Our target is an Hpt domain-containing protein from Treponema sp., and the chain we use may be just one domain of it. The site is mostly helical, with a few loop residues, and it mixes leucines, methionines and phenylalanines with charged and polar side chains.

Here is the target sequence: MSYYKKAEWIRPSFNSKFTGNENMETFNRTLALEMVGDEAELLQELERSFVYDKIFDIKTLENLEATDKLEAAAYVHSFKGAARQIAAEKAAFSGQKLEDVLRGKAQGDLKELNSEFSSMLSEAIEIIRKDIE

And here is the starting binder, a nanobody of 122 residues: EVQLVESGGRLVRTGGSLRLSCAASGRTLNDFWVGWFRQAPGKEREVVAAIVEALGFIWHADFVKGRFTISRDNAKNTVYLQMNSLKPEDTAVYYCAAWMLDINRTKWLAYWGQGTQVTVSS

Here is the predicted structure of the unmutated complex.
């Protein structure tokens, strides 16, 4: 049951029917559920795996960037892929931008992109954790 | 674009074993959530097992736990379903599917194979 009419008043600016960064959600639960064929138990297992089994460490990424950018790209690719698989859309997009720079396909500030990706992953984890609880 | 081709389905006796293969072409399955589904006559399609490489996630439905094992061979771009201790209730068309989020369109992409028939006789 929605948080009655009050909750709906708070949300008119959050109509998310669009594409690109402005249209992305931190966690698109509706899409995630569709991706697993509406099997809620399967979604919950995926949520638990995303939150508890795969831990992003920004210092690990920074060390890889200093020694081997292709290994750094592979590290980012793994977490971007996880975000994609659970419809953590902002994290997936941020990870793609970072990966493109690490692979030499785009230009960008690695420090800013690393921080953005870490932040987007953390935000997704927090929201998804609440969906588990 | 991904094409999925299942193979390995056949008639087998109760208690027997069978290995299904799902060969992918066009793209690697590394970015995809990949699973096996089955559909028995008159029943809805149900998920049997799934693997999400990016998470190191492997899942099996309770009705097949301990009997079926999903695995993949990244070098061959192929996903397997090892089926042991088969029962007549496992008779179904088995489908391979691969899907992922299309972040440019805020939708998921899904590809299905044509299916392979598994028949378990008494």
């Amino acid at each position: 049951m929605s948080y009655y009419k009050k909750a709906e008043w708070i949300r008119p600016s959050f109509n998310s029917k669009f594409t690109g960064n402005e249209n992305m959600e931190t966690f698109n639960r509706t899409l995630a559920l569709e991706m697993v064929g509406d099997e809620a138990e399967l979604l919950q297992e995926l949520e638990r795996s995303f939150v508890y089994d795969k831990i992003f460490d920004i210092k690990t990424l920074e060390n890889l960037e200093a020694t081997d950018k292709l290994e750094a790209a592979a590290y980012v690719h793994s977490f971007k892929g996880a975000a994609r698989q659970i419809a953590a859309e902002k994290a997936a997009f941020s990870g793609q931008k970072l990966e493109d720079v690490l692979r030499g396909k785009a230009q960008g500030d690695l420090k800013e992109l690393n921080s953005e990706f870490s932040s987007m992953l953390s935000e997704a984890i927090e929201i998804i954790r609440k969906d588990i609880e | 674009e991904v094409q999925l081709v299942e193979s390995g389905g056949r008639l087998v006796r109760t208690g027997g074993s069978l290995r299904l293969s799902c060969a992918a072409s066009g793209r690697t399955l590394n970015d995809f959530w990949v699973g096996w589904f089955r559909q028995a006559p008159g029943k809805e399609r149900e998920v049997v097992a799934a693997i999400v490489e990016a998470l190191g996630f492997i899942w099996h439905a309770d009705f097949v736990k301990g009997r079926f094992t999903i695995s993949r061979d990244n070098a061959k771009n192929t996903v397997y379903l090892q089926m042991n201790s088969l029962k007549p209730e496992d008779t179904a068309v088995y489908y391979c599917a691969a899907w992922m989020l299309d972040i440019n369109r805020t939708k998921w992409l899904a590809y299905w194979g044509q299916g392979t028939q598994v028949t378990v006789s008494s």

Numbering runs sequentially along each chain and follows no antibody scheme. Every structure and outcome here is computed, so a prediction, not an assay, decides each verdict. At each step we compare a variant with the parent sequence, meaning the best design so far.

We begin in the binder's CDR2 loop with Trp59Tyr, which computes as flat for binding against the parent sequence. One aromatic side chain replaces another, a fairly mild change. Neither version can be placed on the target with confidence, so we have no contacts to interpret, and we keep the tryptophan.

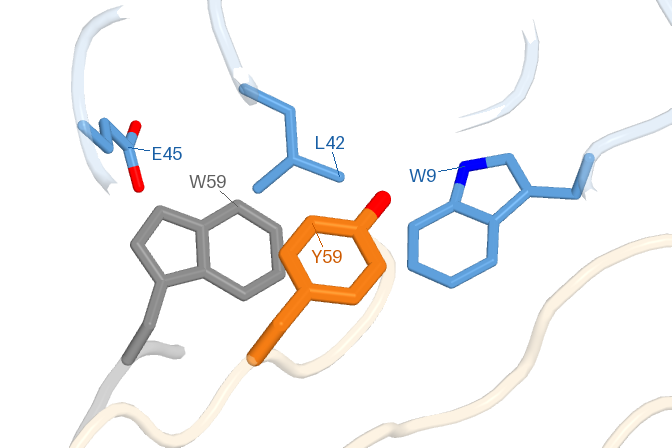
Trp59Tyr is shown with target Trp9, Leu42 and Glu45, with the old side chain in gray, the new one in orange and target residues in blue. Here and below, any dashes link polar atoms that lie close in one sampled model; some don't hold up in repeat predictions, and the text doesn't count them.

After Trp33His, in CDR1, the binder is predicted to lose affinity relative to the parent sequence. Histidine is smaller and more polar than tryptophan, but the pose is still uncertain, and we cannot tie the loss to any contact.

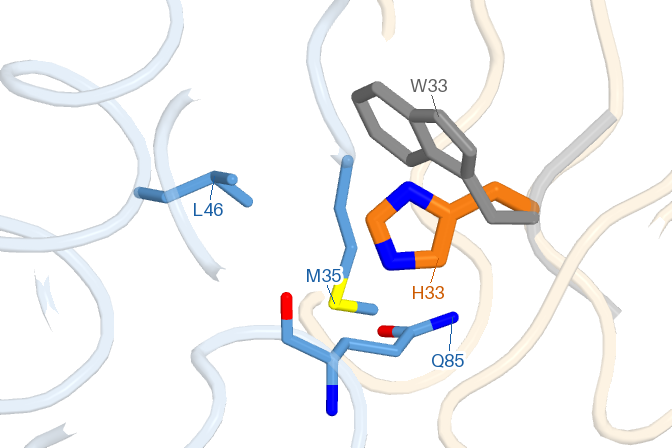
Trp33His is shown with target Met35, Leu46 and Gln85, the old binder laid onto the new pose.

Pairing Asp31Arg in CDR1 with Phe57Ser in CDR2 may, by the prediction, make the binder less potent. One swap reverses a charge and the other removes an aromatic ring. With two changes and no reliable pose, the cause stays open, and we keep neither.

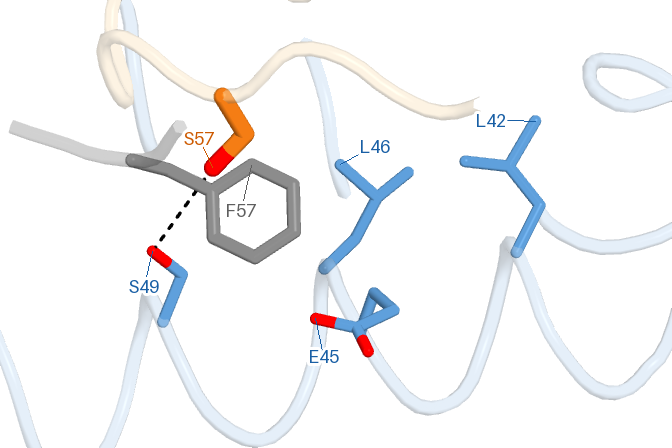
Phe57Ser is shown with target Leu42, Glu45, Leu46 and Ser49.

Now to CDR3 and Trp108Pro, after which modelled binding improves greatly. Where the tryptophan design had no dependable pose, we can now see the proline resting against target Leu31 and Met35. Proline restricts the backbone and offers a compact nonpolar ring, so it plausibly shapes the loop to fit this greasy patch. This variant becomes the parent sequence.

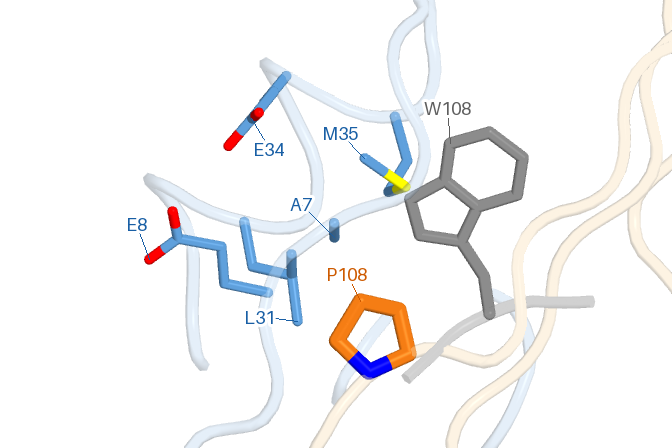
Trp108Pro is shown with target Leu31, Glu34 and Met35.

The next step combines Asn104Ser and Pro108Tyr, both in CDR3, and predicted binding is reduced. Binder Asn104 only grazes target Asn21, and serine finds no lasting partner. Tyrosine keeps the proline's contacts with target Leu31 and Met35 and adds Ser16, but the pose moves. A preference for proline over bulky aromatics would fit both this result and the tryptophan, although the serine may share the blame. Pro108 stays.

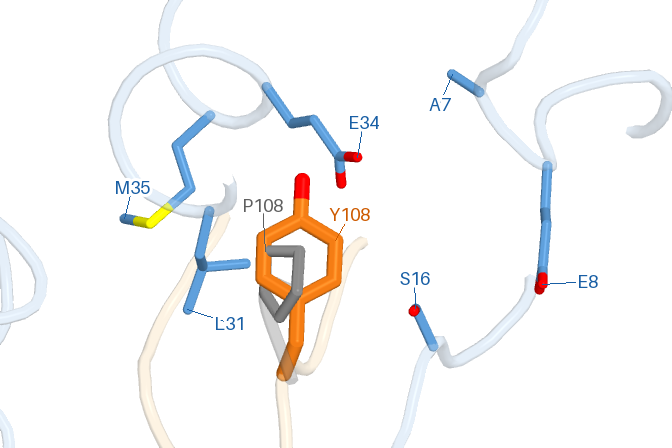
Pro108Tyr is shown with target Ser16, Leu31 and Met35.

Computed against the parent sequence, Thr106Val in CDR3 is neutral for binding. Threonine lies against target Met24, while valine just brushes target Phe18 and Glu89, and binder Leu101 loses touch with target Ala87. The two side chains are similar in size, which suggests that the hydroxyl matters little here. We keep the threonine.

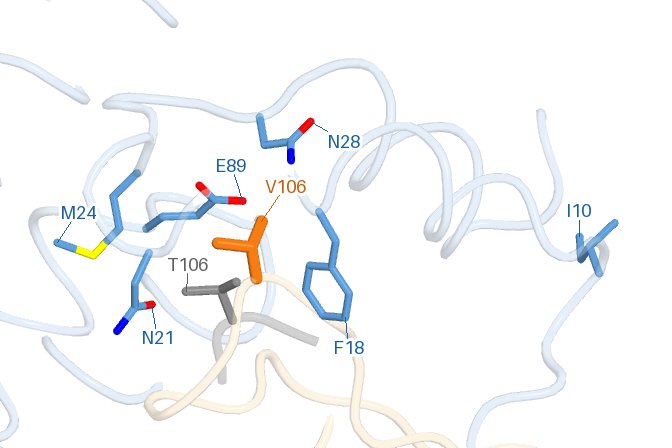
Thr106Val is shown with target Phe18, Met24 and Glu89.

After Leu55Phe, in CDR2, we expect a large loss in affinity. The leucine nestles among target Ser49, Phe50, Lys54 and Ala82. Phenylalanine trades target Lys54 for Leu46, the binder shifts, and its Val47 and Ala50 both come away from target Leu42. The side chain is still hydrophobic, so the likely trouble is shape: a broad, rigid ring may not sit where a branched chain does. Leucine stays.

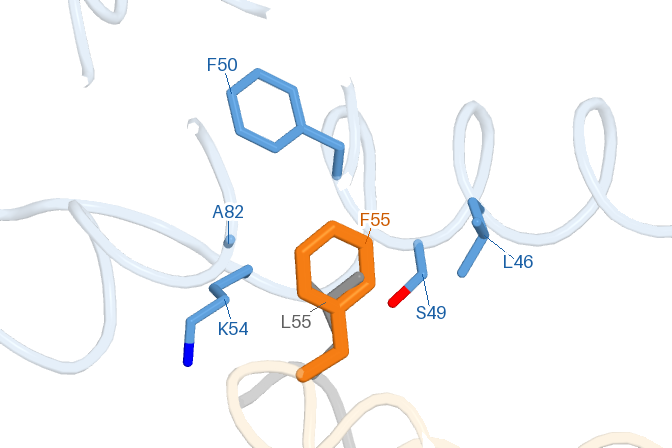
Leu55Phe is shown with target Leu46, Ser49, Phe50, Lys54 and Ala82.

Back in CDR3, Thr106Arg is predicted to render the binder far less potent. Arginine keeps the contact with target Met24 and even adds a hydrogen bond to the backbone of target Glu22. But the pose changes, and binder Phe37, Ala50 and Trp99 lose their packing against target Gly37, Leu42 and Gln85, respectively. Since valine is tolerated, this position seems to suit a small side chain, and we leave the arginine behind.

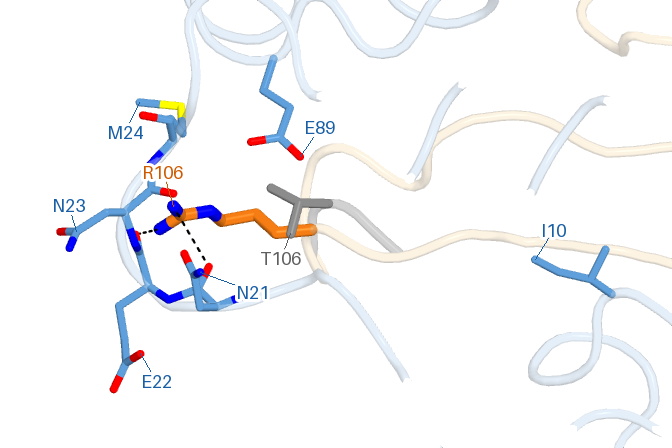
Thr106Arg is shown with target Glu22, Met24 and Glu89.

With Met100Asp, also in CDR3, modelled binding deteriorates sharply. The methionine lies along target Arg84, so you might imagine an aspartate forming a salt bridge there. Instead it makes only a glancing contact with target Arg11, the pose moves, and binder Phe37 and Ala54 part from target Gly37 and Ala82. Arginine has a long hydrocarbon stem and a flat head, and methionine probably covers such surfaces in a way a short acid cannot. Met100 stays.

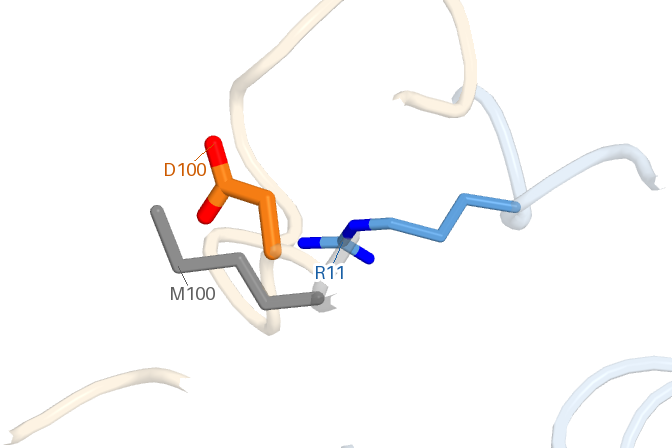
Met100Asp is shown with target Arg11, the old binder laid onto the new pose.

For Arg105Gln together with Lys107Arg, predicted binding is essentially unchanged. In the parent sequence, neither CDR3 residue holds a steady contact with the target. The new glutamine skims target Thr19 and Gly20, and the new arginine remains unengaged, which may be why so little happens. We carry neither forward.

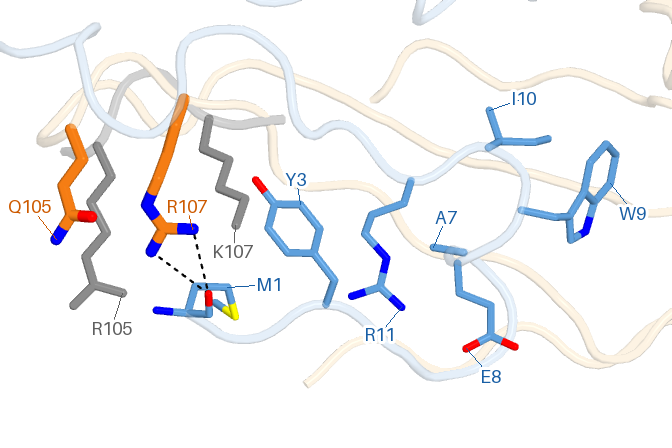
Arg105Gln and Lys107Arg are shown with target residues including Glu8, Trp9, Ile10 and Arg11.

We return to CDR1 with Trp33Gly, which computes as positive for binding. The tryptophan leans on target Val36 and Gln85, whereas glycine hydrogen bonds to that glutamine through its backbone. The binder resettles, with its Phe37 and Val47 engaging target Glu39 and its Val52 meeting target Leu46, though some packing is lost, including that of binder Trp99 on Gln85. Removing the side chain may allow a closer approach, which the histidine ring would not have offered. This is our new parent sequence.

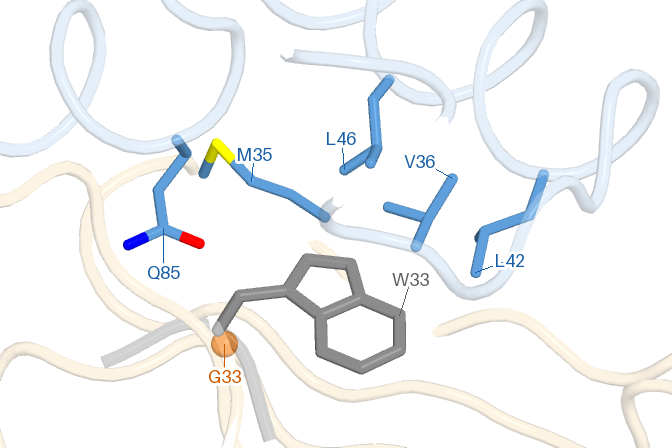
Trp33Gly is shown with target Val36, Leu46 and Gln85.

After Gly33Asn in CDR1 and Ile103Glu in CDR3, the binder is expected to lose a great deal of affinity. Asparagine still hydrogen bonds to target Gln85. The isoleucine sits against target Ala92, Phe93 and Gln96, and glutamate keeps only Gln96 while gaining a salt bridge to target Lys80. The pose also shifts. Lost nonpolar packing at 103, renewed bulk at 33, or both could be responsible, and we drop the pair.

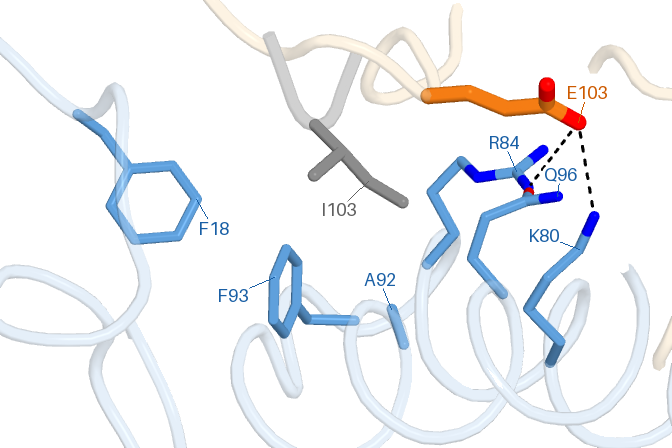
Ile103Glu is shown with target Lys80, Ala92, Phe93 and Gln96.

Leu109Glu, in CDR3, may leave the binder less potent, according to the prediction. Leucine touches target Phe14, Leu31 and Met35, all nonpolar, while glutamate holds on to nothing. As the binder moves, its Pro108 picks up Leu31 and Met35, but its Arg105 loses a salt bridge that it makes with target Glu89 in this parent sequence. A charge seems poorly suited to that oily surface, and we keep the leucine.

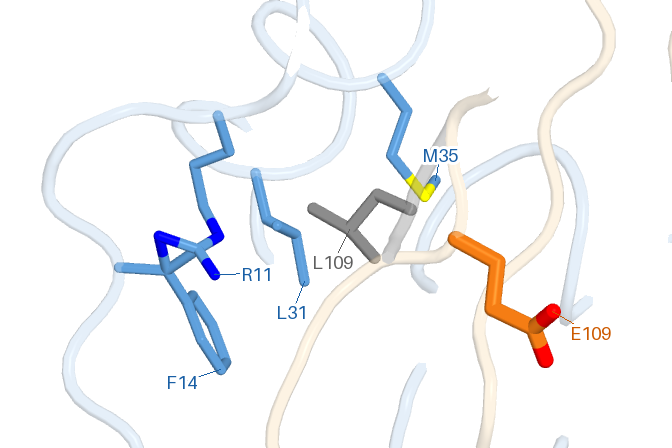
Leu109Glu is shown with target Phe14, Leu31 and Met35.

With Phe57Val in CDR2 and Ala110Gln in CDR3, modelled binding improves. The phenylalanine spans target Leu42, Glu45, Leu46 and Ser49, and valine keeps just Glu45 and Leu46. Position 110 stays peripheral, with alanine grazing target Met35 and glutamine grazing Glu34 as well. In the adjusted pose, binder Leu55 gains packing on target Leu46 and a backbone hydrogen bond to target Ser49, while binder Asp31 and Gly33 give up their backbone bonds to target Gln85. The smaller valine may let CDR2 seat better, but neither swap is tested alone. Both enter the parent sequence.

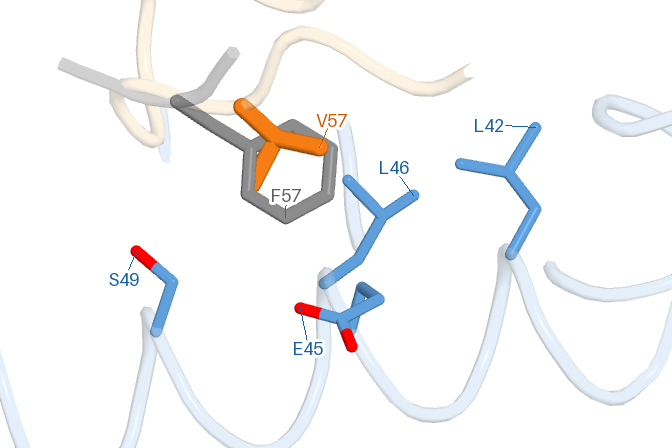
Phe57Val is shown with target Leu42, Glu45, Leu46 and Ser49.

For Ile103Leu, in CDR3, predicted binding is about the same. The isoleucine now touches target Lys80, Arg84, Ala92, Phe93 and Gln96, and leucine lets go of Lys80 and Phe93. A nonpolar side chain of this size appears to serve with either branching. Isoleucine stays.

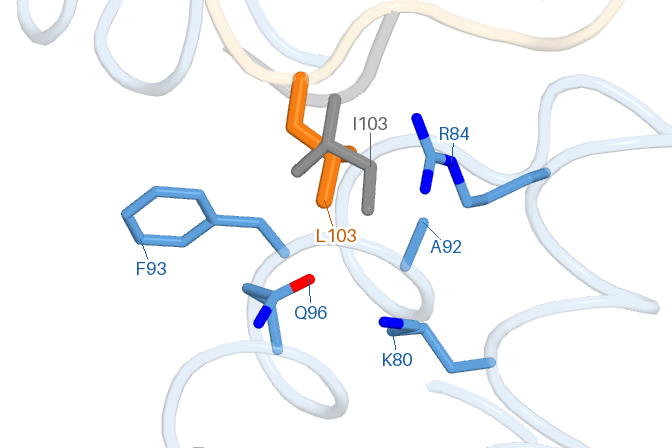
Ile103Leu is shown with target Lys80, Arg84, Ala92, Phe93 and Gln96.

Val52Ile, in CDR2, computes as flat against the parent sequence. Both side chains contact target Leu46 and Gln85, so the extra carbon apparently fits without adding anything useful. We keep the valine.

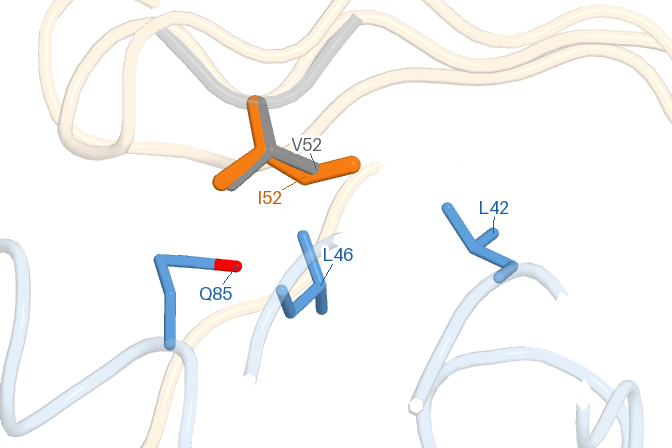
Val52Ile is shown with target Leu42, Leu46 and Gln85.

The best design of the series therefore carries Trp33Gly, Phe57Val, Trp108Pro and Ala110Gln. It ranks far above the start in predicted binding, and its interface is modelled with confidence.

Here is its sequence: EVQLVESGGRLVRTGGSLRLSCAASGRTLNDFGVGWFRQAPGKEREVVAAIVEALGVIWHADFVKGRFTISRDNAKNTVYLQMNSLKPEDTAVYYCAAWMLDINRTKPLQYWGQGTQVTVSS

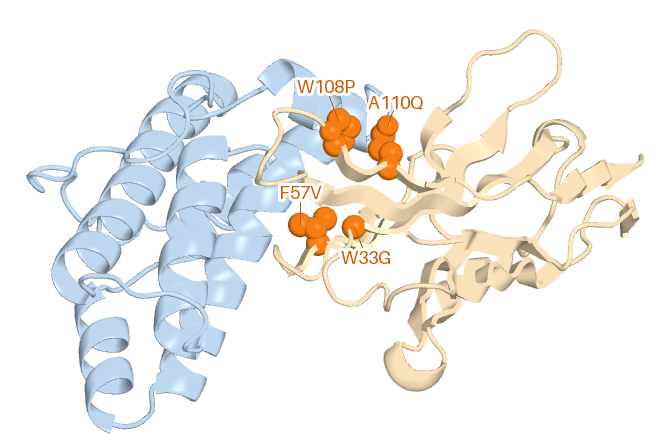
The whole final complex is shown with the target in pale blue, the binder in pale orange and the side chains that differ from the start as orange spheres.

So what does this target want from a binder? The predictions favor an interface carried mainly by CDR2 and CDR3, with well-sized nonpolar side chains. In CDR2, that means leucine at 55, against target Leu46, Ser49, Phe50 and Ala82, and valine or isoleucine at 52. Beside them, binder Val57, favored in company with Gln110, meets target Glu45 and Leu46, and binder Trp59 covers target Glu39 and Leu42.

In CDR3, they favor methionine at 100 against target Arg84, isoleucine or leucine at 103 by target Ala92 and Gln96, and proline at 108 on target Leu31 and Met35. Binder Trp99 and Leu101 add hydrogen bonds to target Gln85 and Arg84, though neither is varied here. Small residues do best at two other binder positions: threonine or valine at 106, and glycine at 33 in CDR1.

The predictions argue against aromatic bulk at binder positions 33, 55 and probably 108, against arginine at 106, and against acids at 100, 109 and possibly 103. They also suggest judging a new hydrogen bond or salt bridge by what happens to the whole interface, because here a variant can gain one and still rank far lower.